Designing a nanobody against a DUF3343 domain-containing protein

The target, a DUF3343 domain-containing protein from the TACK group: MERQQAVSVVKEIFECCRFIEGKNIKLMPPNADDVLSKGCQIHIDAKDDDILMDCLEKVAIGNELAMVKEGQLVILYKPLVKLG

The starting nanobody, numbered sequentially along its chain: QVQLVESGGGLVQAGGSLRLSCAASGSTYSIDSTGWYRQAPGKERELVAAITSDGSTEYADSVKGRFTISRDNAKNTVYLQMNSLKPEDTAVYYCNFVFLVDGRRGPPLFQYWGKGTPVTVSS

Predicted starting complex, target first:
């Protein structure tokens, strides 16, 4: 996703998802070699928190972002290809 | 939110069989695809078998004829029947669900990985 959208999404997470701390969110810079997305990504340590997971899913839906969850790690990103 | 529960792994003698199960709960989303991957120590995670929403299946060449993927849509559960097991099948097996989530401008995909189920095949 574009950097400006990524910053806006990070702010929304902090405002709406009450149990998140700054150390648990990383705004990842553009990476041309990344398999999920070449633009910015947001990496969240969700710490097996079900309330936080529900909030992150809603944020992803509201911003039209894809999500991957593996263990405690959540990645929000914009897919490279739009599938219609 | 989605939770995955894997079961059915363990220790088995070569030539034996195991059936893996993975149930997805807490989701009202449609399944786009689901399947099984495995990772042996020191190796990359590889696809074992997958099934798409239209019922199409895909298998790794190394398991064709021995493994069968199936699903129960009513239970949101995917199964892997593993027959004629070999020591080379020893790995941690991960279930994977990809959900189609309805959005205003098109469906984003939500992907979930299981915790992994160890399978050990002894000679």
């Amino acid at each position: 996703m574009e950097r400006q959208q990524a910053v806006s999404v990070v702010k929304e997470i902090f405002e709406c998802c009450r149990f998140i701390e700054g150390k648990n969110i990383k705004l990842m810079p553009p990476n041309a070699d990344d398999v999920l997305s070449k633009g910015c990504q947001i990496h969240i340590d969700a710490k097996d928190d079900d309330i936080l997971m529900d909030c992150l899913e809603k944020v992803a839906i509201g911003n039209e972002l894809a999500m991957v969850k593996e263990g405690q790690l959540v990645i929000l990103y914009k897919p490279l290809v739009k599938l219609g | 939110q989605v939770q995955l529960v894997e079961s059915g792994g363990g220790l088995v003698q070569a030539g034996g069989s195991l059936r893996l199960s993975c149930a997805a709960s807490g989701s009202t989303y449609s399944i786009d695809s689901t399947g099984w991957y495995r990772q042996a120590p020191g190796k990359e995670r590889e696809l074992v078998a997958a099934i798409t929403s239209d019922g199409s299946t895909e298998y790794a060449d190394s398991v064709k004829g021995r493994f069968t993927i199936s699903r129960d849509n009513a239970k949101n559960t995917v199964y892997l029947q593993m027959n004629s097991l070999k020591p080379e099948d020893t790995a941690v097996y991960y279930c994977n669900f990809v959900f189609l989530v309805d959005g205003r401008r098109g469906p984003p995909l939500f992907q979930y990985w299981g915790k992994g189920t160890p399978v050990t095949v002894s000679s």

All structures and outcomes here are computed predictions, and none has been checked by experiment.

1. The binder's Phe110, in CDR3, rests against target residues Glu57, Ala60, Ile61 and Met67. What does Phe110Met do? Prediction: It is strongly deleterious. No reliable complex emerges, perhaps because a flexible chain cannot cover this largely nonpolar patch as a flat ring does.

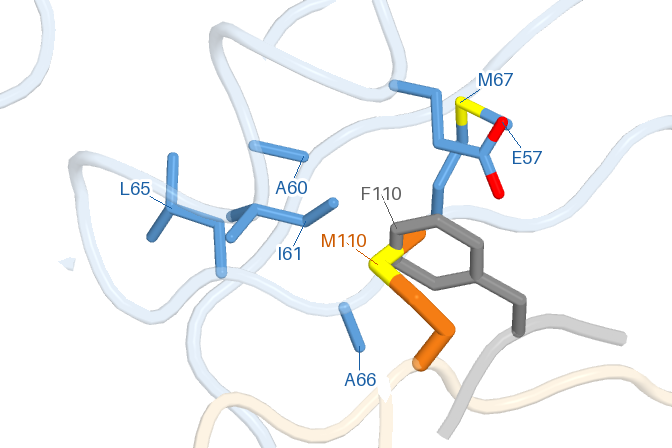
Phe110Met near Glu57, Ala60, Ile61 and Met67, with the old side chain gray, the new one orange and target residues blue. Dashes in these pictures mark polar contacts in a single prediction; only those that persist from model to model count as bonds in the text.

2. How does Phe110Tyr fare, adding a hydroxyl to the ring on that same patch? Prediction: It comes out far behind the starting design. The binding mode becomes uncertain, suggesting that the site has no room or partner for the hydroxyl.

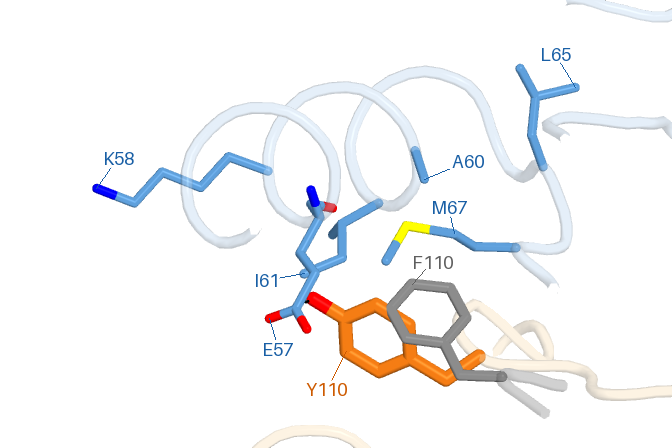
Phe110Tyr near target Glu57, Ala60, Ile61 and Met67.

3. The binder's Pro108, also in CDR3, only grazes target Leu65 and Ala66. What follows from Pro108Ala? Prediction: The variant falls behind, with no dependable placement. Alanine may offer too little nonpolar surface or leave the loop too loose.

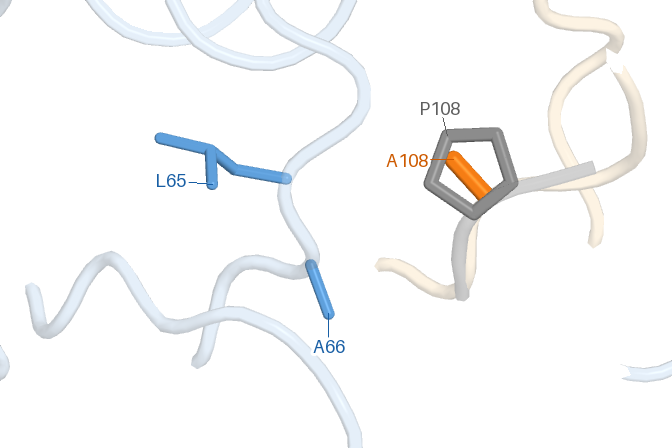
Pro108Ala beside target Leu65 and Ala66.

4. What happens when Phe110Ile puts a branched aliphatic group where the ring meets target Ile61 and Met67? Prediction: The substitution is highly deleterious, and the docking is unresolved. Hydrophobicity alone seems insufficient without the ring's shape.

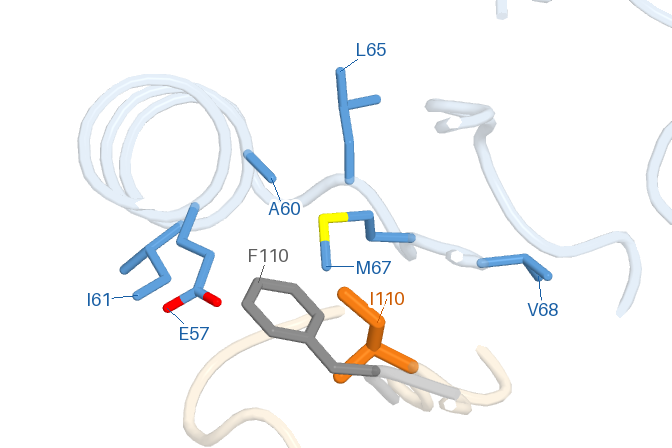
Phe110Ile overlaid on the earlier pose, near target Ala60, Ile61 and Met67.

5. The binder's Tyr29, in CDR1, and Tyr112, in CDR3, both hydrogen-bond to target Glu57, and Tyr112 also lies against Met67 and Lys69. With Phe110 on its patch nearby, what comes of Tyr29Ile/Phe110Arg/Tyr112Leu? Prediction: The combination lands far behind, without a credible complex. Three aromatic rings go at once, so blame cannot be assigned to any one.

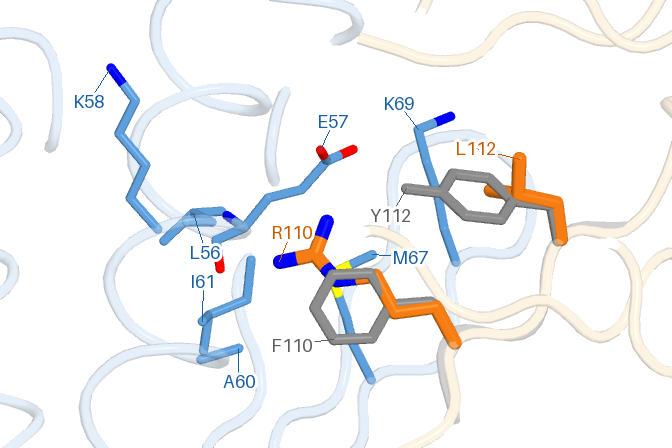
Phe110Arg and Tyr112Leu overlaid on the earlier pose, near target Glu57, Ile61, Met67 and Lys69.

6. Pro108Gly removes the side chain that brushes target Leu65 and Ala66. What is the effect? Prediction: It is deleterious and leaves the pose in doubt. As with alanine, lost bulk or added flexibility could be responsible.

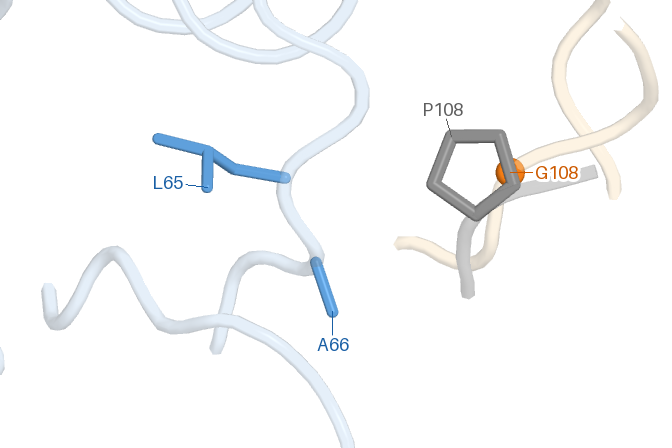
Pro108Gly beside target Leu65 and Ala66.

7. How does Tyr29Asp do, replacing a hydrogen-bond donor to target Glu57 with a carboxylate? Prediction: It trails by a wide margin, and no trustworthy arrangement is found. The short acid probably cannot replace tyrosine's reach and may repel Glu57.

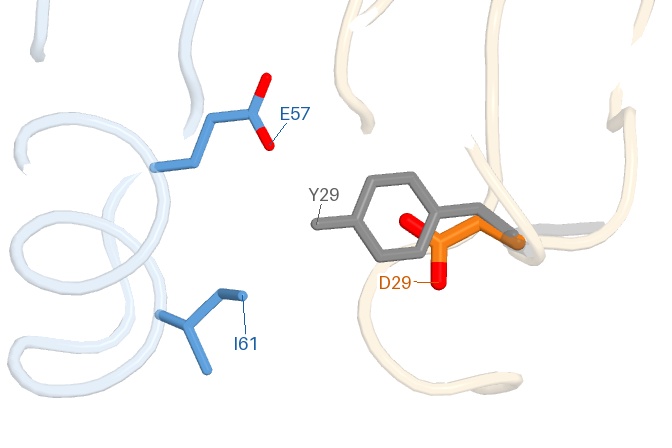
Tyr29Asp overlaid on the earlier pose, near target Glu57 and Ile61.

8. The binder's Gln111, in CDR3, pairs its backbone with those of target Met67 and Lys69 and leans on Val68. What about Gln111Glu? Prediction: It is beneficial, and this variant becomes the best design so far. Glutamate keeps the same contacts, as suits a similarly shaped residue, while the binder's Val101 leaves target Ile61. The contacts do not explain the gain.

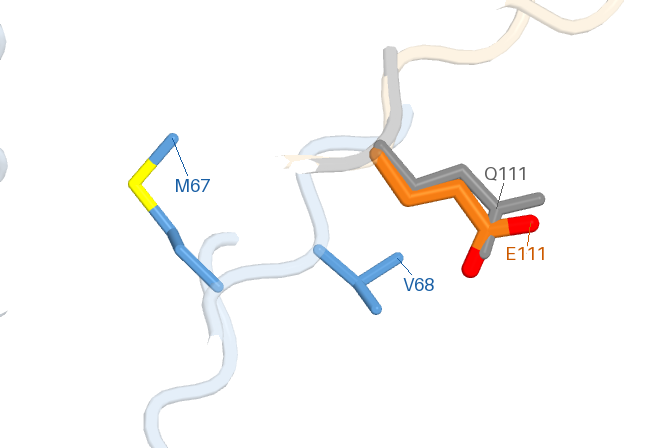
Gln111Glu beside target Met67 and Val68.

9. The binder's Leu109 makes a main-chain hydrogen bond with target Met67. What does adding Leu109Thr do? Prediction: It comes out ahead and is carried forward. That bond persists, and threonine's preference for extended backbones may steady the pairing with the target's strand. Elsewhere, the binder's Gln1 gains a hydrogen bond to Asp54, Val101 returns to Ile61 and Pro107 meets Leu65, while Tyr29 releases Glu57 and Phe110 slips off Ala60.

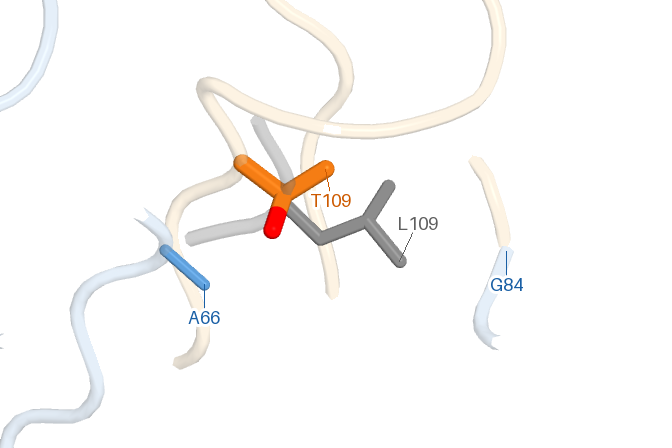
Leu109Thr near target Ala66 and Gly84.

10. The binder's Asp32, in CDR1, has no lasting contact with the target. How does Asp32Leu turn out? Prediction: It falls behind the best design so far. Leucine makes no lasting contact either, but the binder's Pro107 and Pro108 lose target Leu65 and Ile61 respectively, Phe110 regains Ala60, and Gln1 rearranges its hydrogen bonds. The cost seems indirect, possibly through loop shape.

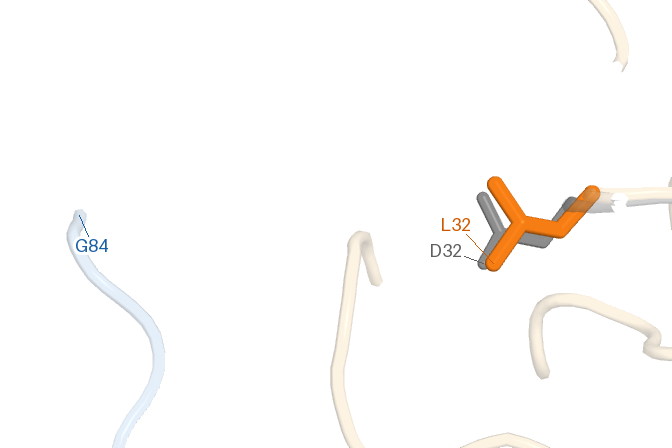
Asp32Leu with target Gly84.

11. The binder's Ser56, in CDR2, has no stable target contact, while Thr109 and Glu111 pair with the target strand at Met67 and Lys69. What results from Ser56Ile/Thr109Leu/Glu111Gln? Prediction: The set is strongly deleterious. Ile56 finds no partner and the pairing survives; the binder's Tyr29 and Phe110 recover Glu57 and Ala60, while Pro108 loses Glu64. Undoing two earlier gains is a likely cause, though Ile56's share is not isolated.

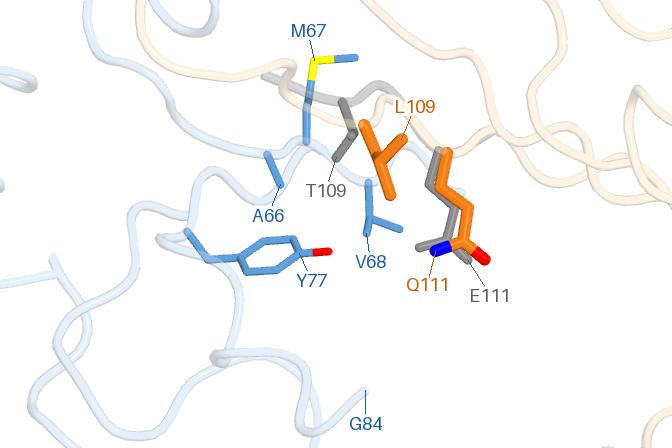
Glu111Gln and Thr109Leu near target Ala66, Met67, Val68 and Tyr77.

12. Asp32Asn removes the charge from a binder residue with no persistent target contact, keeping its size. How does it compare? Prediction: It comes out far behind, with the complex poorly defined. Contacts offer no explanation, but together with leucine's result this hints that the carboxylate supports the binder's own conformation.

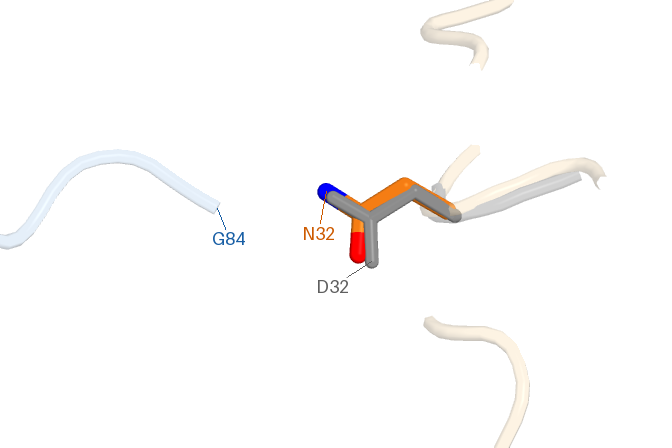
Asp32Asn overlaid on the earlier pose, with target Gly84.

13. The binder's Phe110 now touches target Glu57, Ile61 and Met67. What does the larger ring of Phe110Trp bring? Prediction: A heavy setback, with no convincing docked structure. The indole is probably too big for a site that seems closely matched to phenylalanine.

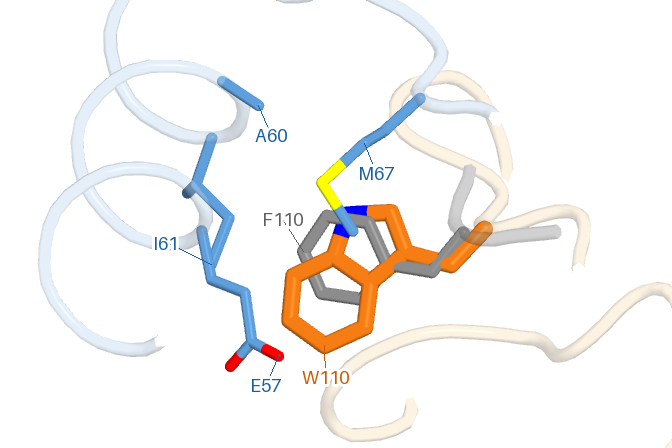
Phe110Trp near target Glu57, Ala60, Ile61 and Met67.

14. The binder's Ser30, in CDR1, and Ser56 lack steady partners, while Pro108 now sits against target Ile61 and Glu64. Where does Ser30Arg/Ser56Ile/Pro108Ile land? Prediction: Ahead, and all three substitutions are kept. Arg30 and Ile56 make no regular contact, whereas Ile108 holds Ile61 and Glu64 and adds Leu65. The binder's Arg104 gains a backbone hydrogen bond to Glu64 and Tyr29 regains Glu57; Gln1 trades a bond to Asp54 for one to Asp50, and Pro107 leaves Leu65 and Pro79. Nonpolar bulk at 108 would fit the alanine and glycine results, but no single substitution can be credited.

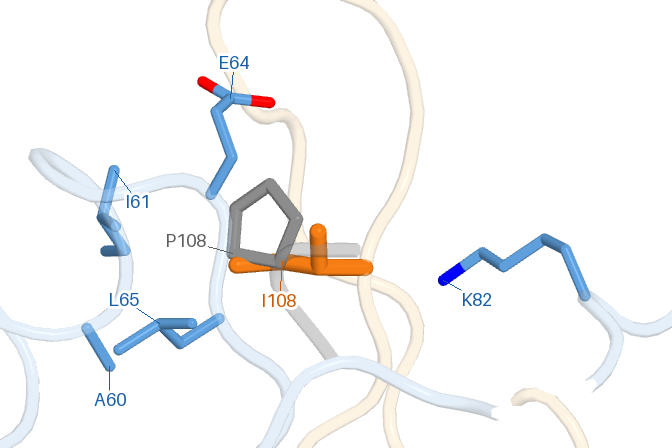
Pro108Ile near target Ile61, Glu64 and Leu65.

15. The binder's Tyr29 and Tyr112 donate hydrogen bonds to target Glu57, Tyr112 also covers Met67 and Lys69, and Gly103 in CDR3 skims Glu64. What does Tyr29Glu/Gly103Asp/Tyr112Glu do? Prediction: It is severely deleterious, leaving the binder without a settled position. Placing acids beside target glutamates plausibly causes repulsion, though the separate effects are unknown.

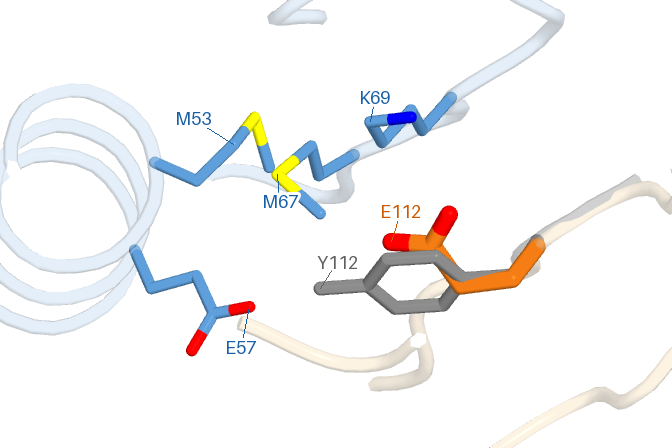
Tyr112Glu overlaid on the earlier pose, near target Met53, Glu57, Met67 and Lys69.

16. What if Tyr112Asn alone puts a small amide in place of the tyrosine that contacts target Glu57, Met67 and Lys69? Prediction: The variant drops far behind. The binder adopts another pose, with Asn112 against target Pro29. Asparagine is probably too short to span the original site.

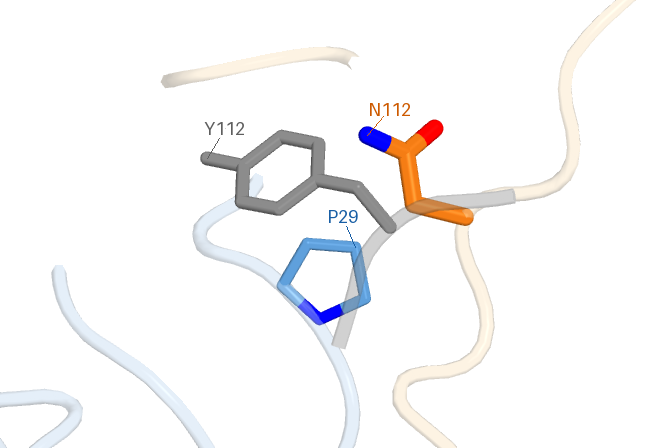
Tyr112Asn beside target Pro29, with the old binder overlaid on the new pose.

17. The binder's Gly106, in CDR3, makes only glancing contact with target Glu64. How does Gly106Asn fare? Prediction: It is beneficial and joins the best design so far. Asn106 forms a backbone hydrogen bond to Glu64, while the binder's Arg105 stops packing there and Gln1 shifts a hydrogen bond from Asp50 to Glu57. Asparagine tolerates many turn geometries that glycine adopts and may steady this one.

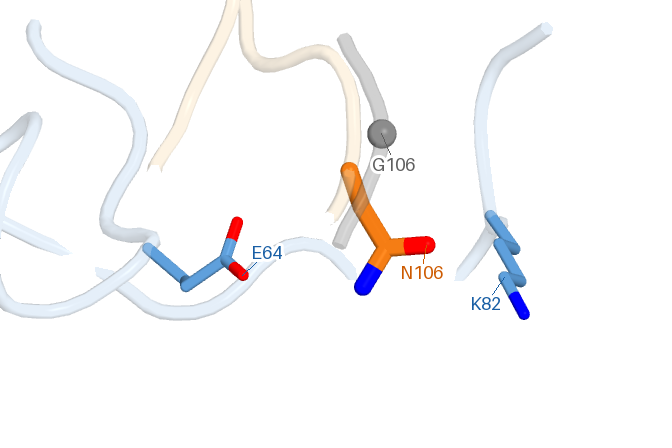
Gly106Asn near target Glu64 and Lys82.

18. Tyr112His offers a smaller polar ring where tyrosine bonds to target Glu57 and rests on Met67 and Lys69. What is the outcome? Prediction: It comes out far behind, and its placement is unreliable. Like asparagine, histidine may lack the length and surface to do both jobs.

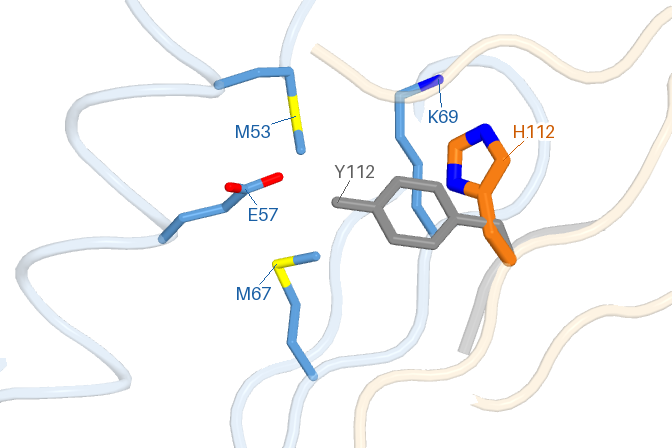
Tyr112His overlaid on the earlier pose, near target Met53, Glu57, Met67 and Lys69.

The best design overall comes from trial 17 and carries Ser30Arg/Ser56Ile/Gly106Asn/Pro108Ile/Leu109Thr/Gln111Glu. It is far ahead of the start in the prediction, with a confidently modelled interface.

Its sequence: QVQLVESGGGLVQAGGSLRLSCAASGSTYRIDSTGWYRQAPGKERELVAAITSDGITEYADSVKGRFTISRDNAKNTVYLQMNSLKPEDTAVYYCNFVFLVDGRRNPITFEYWGKGTPVTVSS

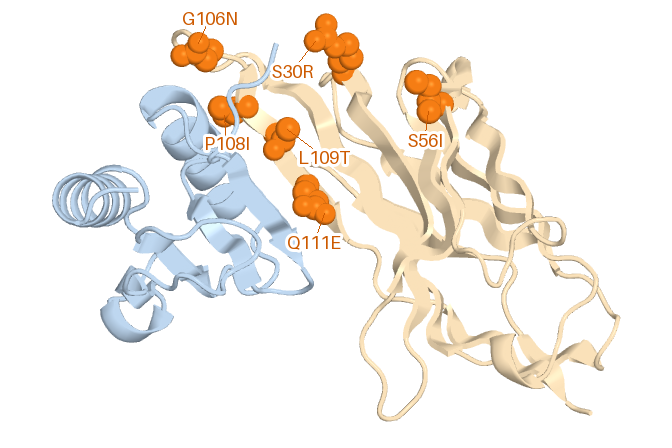
The final complex, with the target pale blue, the binder pale orange and side chains that differ from the start as orange spheres.

What does this target want? The predictions favor a binder whose residues 109, 111 and 113 pair by their backbones with the target strand at Met67 and Lys69, with threonine preferred at 109 and glutamate at 111. They favor phenylalanine at 110, against target Glu57, Ala60, Ile61 and Met67, and tyrosine at 112, reaching Glu57 while covering Met67 and Lys69. Every replacement tried at these two positions fares much worse.

Around that core, the predictions favor Asn106 near target Glu64 and a substantial nonpolar residue at 108, although isoleucine arrives there only alongside other substitutions. Tyr29 and Asp32 are best retained. The modelled interface also includes framework contacts, unvaried here, from Gln1 to the target helix and from Arg45 and Trp113 to Glu70. The changes to avoid are shrinking 108, reshaping the rings at 110 and 112, neutralizing Asp32 and placing acids next to target Glu57.